The target is a resolvase/invertase-type recombinase catalytic domain-containing protein from Helicobacter.

Target sequence: MHYYIYPAGRTGRTLGKMLDYCEMNATYSFIDDSKKGITLKEQASRIKSQLEKNEAEIVIALTQGIAITQSRMAKLIKNLKTLEINRYFGNEFIQKIILRVCQKAQIEVQRLSSRGGGIY

Starting minibinder sequence: QELSLEILKLTESQLRRIAAEALREIMKGVPDGDDGESDAEIISNFVKLAVQLNANFRREVEAAAQ

Computed backbone of the complex, before any changes:
Amino acid sequence: MHYYIYPAGRTGRTLGKMLDYCEMNATYSFIDDSKKGITLKEQASRIKSQLEKNEAEIVIALTQGIAITQSRMAKLIKNLKTLEINRYFGNEFIQKIILRVCQKAQIEVQRLSSRGGGIY
Amino acid sequence: QELSLEILKLTESQLRRIAAEALREIMKGVPDGDDGESDAEIISNFVKLAVQLNANFRREVEAAAQ
Repeated sequence: MHYYIYPAGRTGRTLGKMLDYCEMNATYSFIDDSKKGITLKEQASRIKSQLEKNEAEIVIALTQGIAITQSRMAKLIKNLKTLEINRYFGNEFIQKIILRVCQKAQIEVQRLSSRGGGIY
Repeated sequence: QELSLEILKLTESQLRRIAAEALREIMKGVPDGDDGESDAEIISNFVKLAVQLNANFRREVEAAAQ
């Protein structure tokens, strides 16, 4: 599965590195309307084709507080809708990935601090 | 999903510590110099998401157990 991370801020790039850490057999690239060459408009035809074939998904990488997140989220969703793209993931995907990061990190802690059947 | 069951054995404090430590290591590969959020703010936001999901799941398990 390929993930288009939108936008390409520090939060989005951290999500990409979390995917690398989790070893999910995933690839990722970025959408950012402030960065020439990776804007949504420039990539729209490719993205729509991959979505239709279930070869890719879009992840909106915004994790700030509810009020700020709602305003920024609504803008990105509007951008997608304007190009007739109606499938994307938000915080629920990020929650899933961070839990997998924790599970992998927990295994490493258990390996170093093994206590008969107990994971702290 | 056996790994999900193991995550439920962690206290909230343990989950926060593990998540923050893992994220600090992961973020070493992310270039500095972005405007806006500090590393601490980003880590805090991701940790909140993890804790929220784990707390919701724990509540569901507890409700099912009576």

Every structure and binding effect described here is computed rather than measured.

The first candidate changes Gln52 to Thr in the binder's third helix, where the glutamine only grazes the target's Gln95. Introducing Thr is predicted to leave binding about the same. It makes the same faint contact, which probably explains the lack of effect, and the starting design remains the current lead.

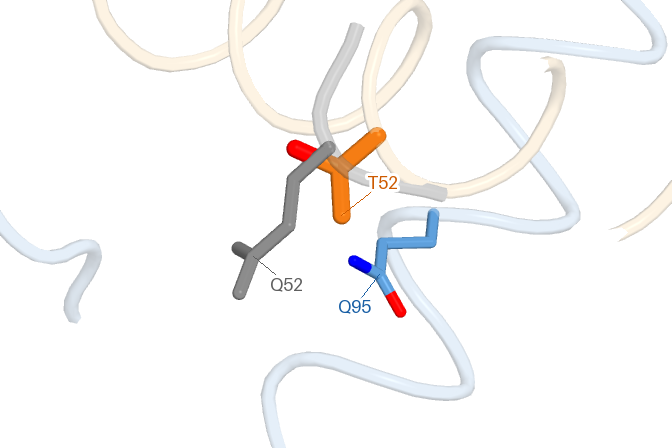
Gln52 to Thr beside target Gln95, with the old side chain in gray, the new one in orange and the target in blue. Throughout, dashed lines are the polar contacts of just the one model drawn; only those that persist from model to model count as bonds in the text.

Next is Glu37 to Leu, in the loop between the binder's second and third helices. The glutamate hydrogen-bonds to target Thr11 and Gln64 and rests against the latter. Per the model, Leu probably boosts affinity, and this candidate becomes the current lead. Leu37 only brushes Thr11, but binder Asp35 now hydrogen-bonds to that threonine, and binder Pro31 meets target Arg13. The gain may come from the loop settling differently.

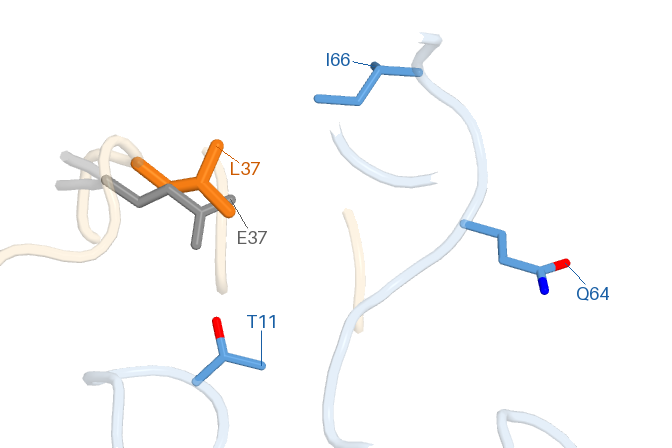
Glu37 to Leu, with target Thr11, Gln64 and Ile66.

Met27 to Gln alters a second-helix residue that lies against target Arg10 and Thr14 and hydrogen-bonds to Arg10 through its backbone. Swapped into the current lead, the change impairs predicted binding and is dropped. Gln27 hydrogen-bonds to Thr14 but gives up the methionine's contacts, suggesting that a polar bond cannot replace the nonpolar packing here.

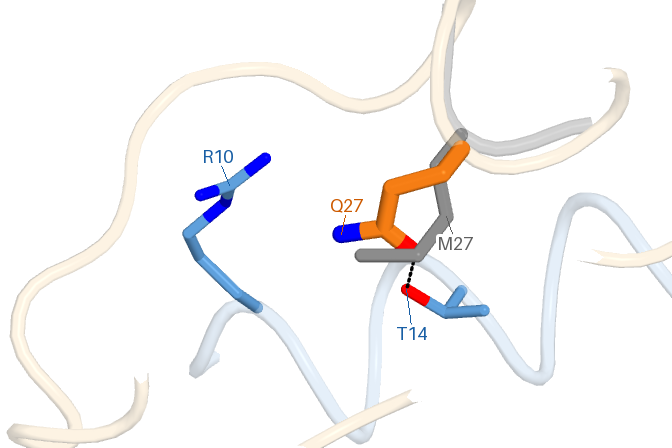
Met27 to Gln, with target Arg10 and Thr14.

In the binder's third helix, Asn54 to Gln lengthens a side chain that sits against target Leu99. Introducing it is expected to raise binding, so it joins Leu37 in the current lead. Gln54 has no lasting contact with the target, so the contacts do not explain the gain. Glutamine's greater preference for helices is one possible cause.

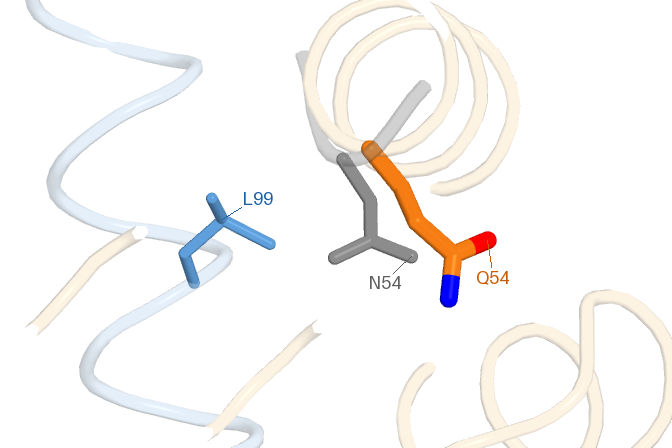
Asn54 to Gln, with target Leu99.

Val30 to Tyr replaces a loop residue nestled among target Arg10, Arg13, Thr14 and Lys17, with its backbone hydrogen-bonded to Arg10. Per the model, Tyr probably lowers affinity sharply, and Val stays. The tyrosine keeps only the packing against Arg10, while binder Pro31 loses its backbone hydrogen bond to that arginine and binder Asp32 its salt bridge. The ring is likely too large for the space valine fills.

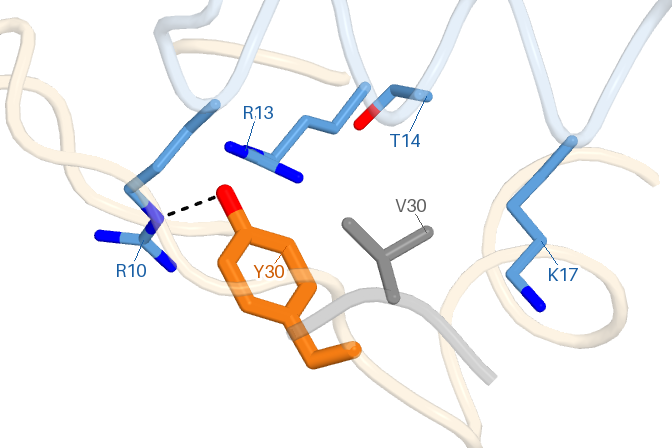
Val30 to Tyr, with target Arg10, Arg13, Thr14 and Lys17.

Leu53 to Gly removes a third-helix side chain that leans on target Gln95 and Leu99. In the current lead, the change greatly boosts modelled binding and is carried forward. Gly53 hardly reaches either residue, but other parts of the binder gain contacts: Ser4 forms a backbone hydrogen bond to target Gln103, Ile7 shifts from target Leu99 to Cys102, and Leu15 meets target Leu99. Removing bulk may let the binder seat better along this target helix.

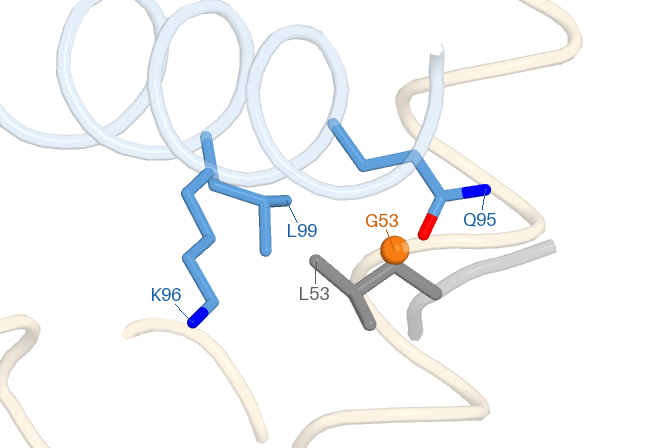
Leu53 to Gly, with target Gln95, Lys96 and Leu99.

On the same binder helix, Phe46 to Ser replaces a ring that touches target Thr11, Thr14, Met18, Thr63 and Ile94. Introducing Ser is predicted to lower binding, so Phe is kept. Serine only skims target Ile98, and binder Leu23 and Ala50 lose their packing against that residue. A small polar group probably leaves this largely nonpolar pocket unfilled.

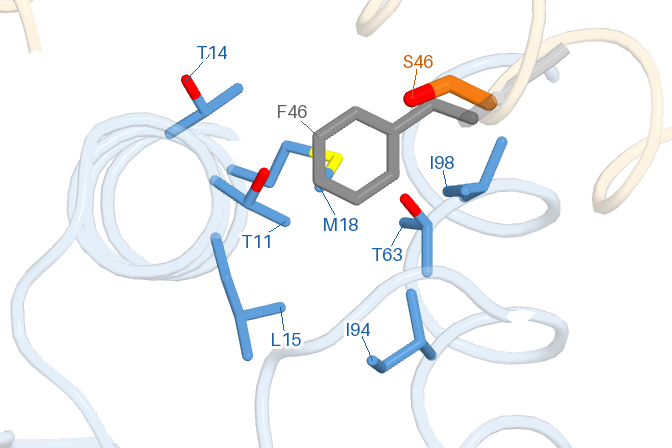
Phe46 to Ser, with target residues including Thr11, Thr14, Met18, Thr63, Ile94 and Ile98.

Asp35 to Glu extends a loop residue that hydrogen-bonds to the backbone and side chain of target Thr11. Per the model, this probably does not alter affinity, and Asp stays. Glu35 preserves those bonds and also reaches target Arg10, bonding to its backbone. Either acid appears able to hold the loop against Thr11.

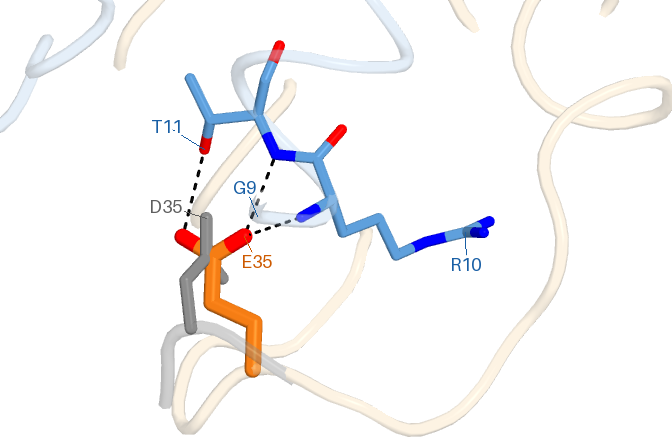
Asp35 to Glu, with target Gly9, Arg10 and Thr11.

Phe57 to Tyr adds a hydroxyl to a third-helix ring in faint contact with target Leu99. Swapped into the current lead, it makes little difference to computed binding and is not adopted. Tyr57 is just as peripheral, so the hydroxyl likely has little to engage.

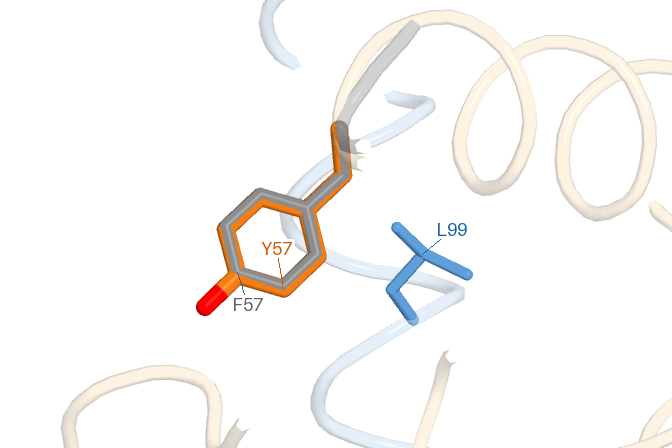
Phe57 to Tyr, with target Leu99.

Leu49 to His changes a third-helix residue set against target Thr63, Asn91, Ile94 and Gln95. Introducing His is expected to leave binding intact, and the current lead stands. The histidine loses Ile94, keeps the other partners and hydrogen-bonds to Gln95. On this partly polar patch, the new bond may offset the lost packing.

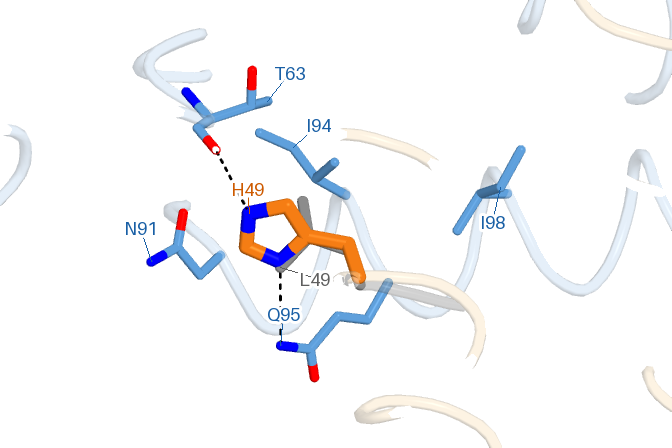
Leu49 to His, with target Thr63, Asn91, Ile94, Gln95 and Ile98.

Back in the binder's loop, Asp34 to Gln neutralizes a residue that only grazes target Arg10 in the current lead. The model suggests that affinity is essentially unchanged, so Asp remains. Gln34 finds no stable partner on the target, and there was probably little to lose.

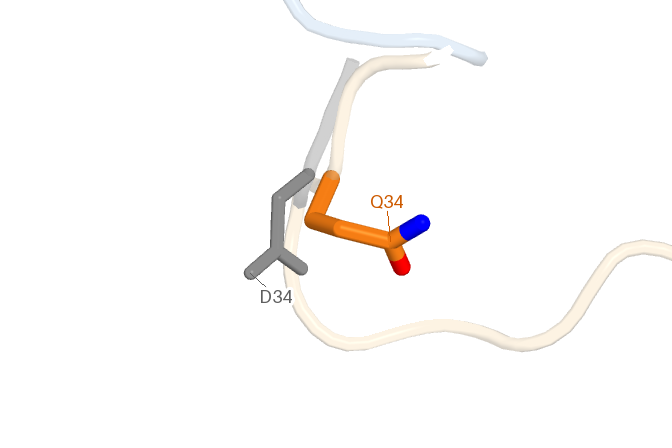
Asp34 to Gln, with no target residue close enough to be drawn.

Next door, Gly33 to Glu puts an acid where the binder makes only passing contact with target Arg10. Placed in the current lead, it does not appreciably alter predicted binding and is set aside. Glu33 lies against Arg10 and forms salt bridges with target Arg13 and Lys35, but binder Met27 and Val30 lose their backbone hydrogen bonds to Arg10. The gains and losses plausibly cancel.

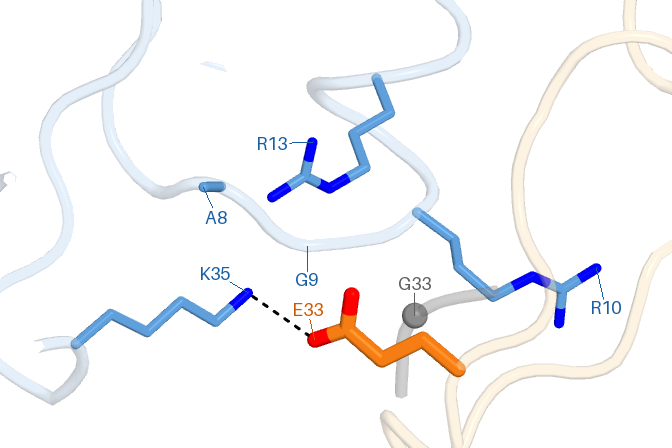
Gly33 to Glu, with target residues including Arg10, Arg13 and Lys35.

Gly53 to Met places a long, flexible side chain where the binder's glycine scarcely meets target Gln95 and Leu99. Introducing Met is predicted to lower binding, and Gly stays. Met53 presses against target Gln95, Lys96 and Leu99, binder Ile7 returns to Leu99, and binder Asn56 loses its hydrogen bond to Gln95. Both Leu and Met trail Gly despite touching more of the target locally, which suggests that bulk here compromises the fit elsewhere.

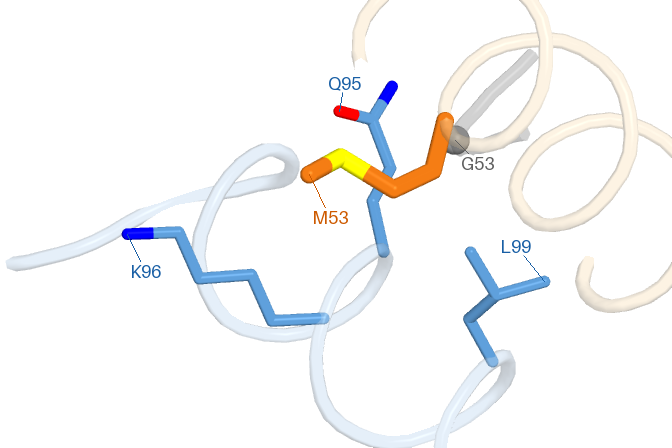
Gly53 to Met, with target Gln95, Lys96 and Leu99.

Asp32 to Asn removes the charge from a loop residue that now just brushes target Arg10. Per the model, this probably leaves affinity where it was, and the substitution is not kept. Asn32 makes the same light contact, so the charge seems to matter little in this arrangement of the loop.

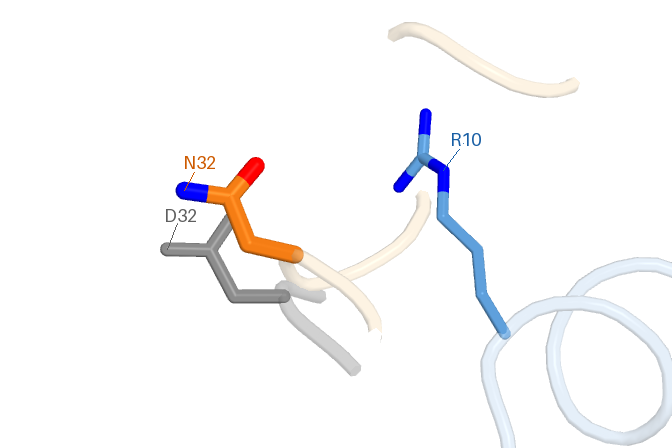
Asp32 to Asn, with target Arg10.

Ile42 to Gln changes a third-helix residue that rests on target Arg10. Swapped into the current lead, it impairs modelled binding, so Ile is retained. Gln42 still touches Arg10 and adds a hydrogen bond to target Thr11. Among other shifts, however, binder Met27 loses its bond to Arg10 and its packing against target Thr14, and binder Leu23 leaves target Ile98. That disruption probably outweighs the new contacts.

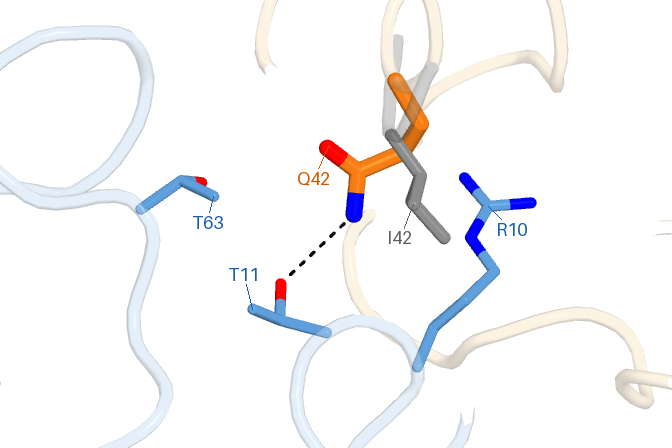
Ile42 to Gln, with target Arg10, Thr11 and Thr63.

At the end of the binder's second helix, Gly29 to Ser adds a small side chain at a position that skims target Lys17. Introducing Ser is expected to leave binding much the same, and Gly remains. The contact with Lys17 is still marginal, consistent with a position on the rim of the interface.

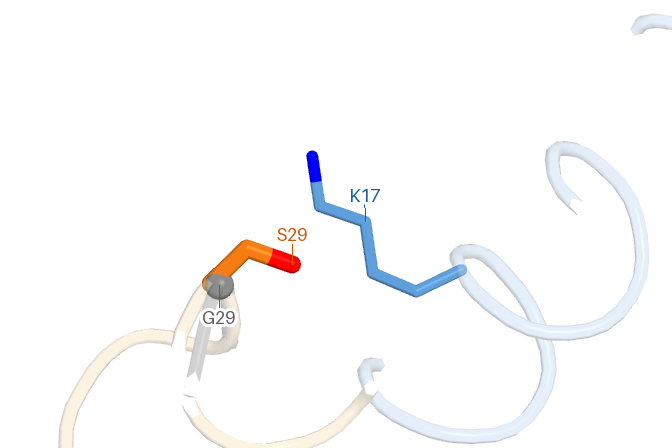
Gly29 to Ser, with target Lys17.

Gln14 to Glu adds a charge near the start of that helix, where the glutamine has no persistent target contact. According to the model, affinity probably does not change, and the current lead holds. Glu14 also stays clear of the target, likely leaving its charge without a partner there.

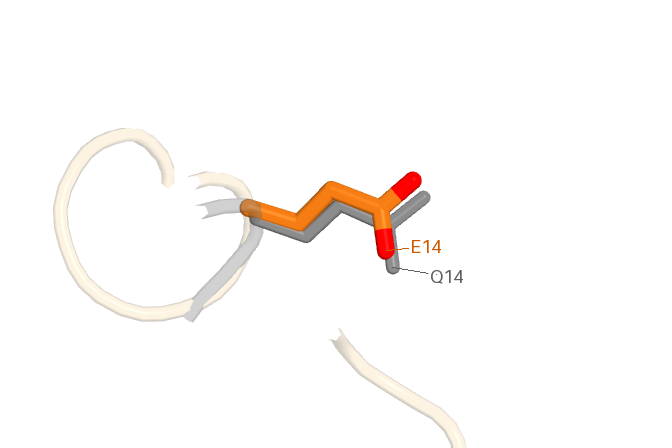
Gln14 to Glu, with no target residue close enough to be drawn.

Gln52 to Glu revisits a binder residue that, in the current lead, hydrogen-bonds to target Gln95. Swapping it in leaves predicted binding about level, so Gln stays. Glu52 also bonds to Gln95, probably because the similarly shaped acid can accept a hydrogen bond just as the amide can.

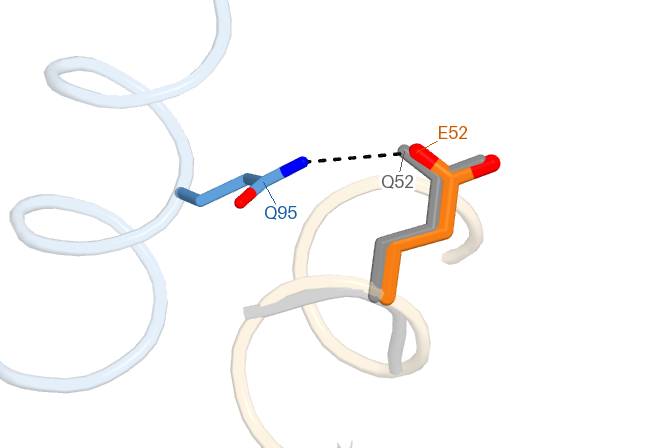
Gln52 to Glu, with target Gln95.

The best design overall combines Glu37 to Leu, Asn54 to Gln and Leu53 to Gly. It is predicted to bind far better than the start, and its interface is modelled with confidence.

Final sequence: QELSLEILKLTESQLRRIAAEALREIMKGVPDGDDGLSDAEIISNFVKLAVQGQANFRREVEAAAQ

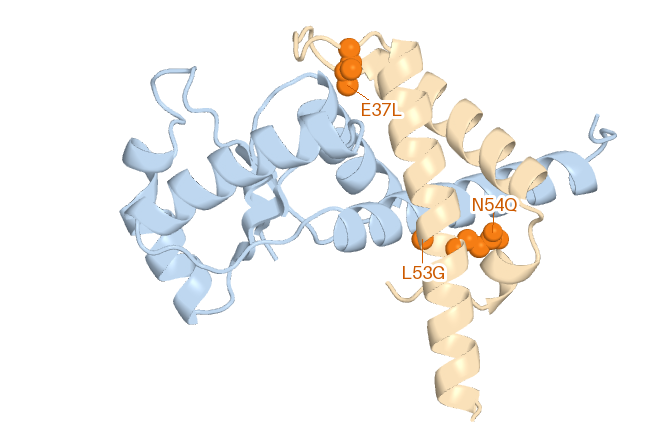
The whole final complex, with the target in pale blue, the binder in pale orange and the side chains that differ from the start as orange spheres.

For this target, the predictions favor well-fitted nonpolar side chains around its Arg10, Thr14, Met18 and Ile94. On the binder, that means a large aromatic at Phe46, a compact residue at Val30, and hydrophobic packing from Met27 and Ile42, alongside backbone hydrogen bonds to Arg10 from Met27, Val30 and Pro31. Binder Ile7, Leu15, Ile18, Leu23 and Ile26 extend the modelled interface along the target helix that carries Ile98 and Cys102, though none was varied.

The predictions also favor Gly at binder position 53, apparently to leave room near target Gln95 and Leu99, as well as Leu over Glu at 37 and Gln over Asn at 54. Binder position 35 accepts either acid, 49 accepts Leu or His, and 14, 29, 32, 33, 34, 52 and 57 tolerate the substitutions tried. The choices to avoid are polar replacements at 27, 42 and 46, a large ring at 30 and bulk at 53. An added hydrogen bond or salt bridge is no guarantee of better predicted binding, especially when it comes at the cost of contacts the binder already has.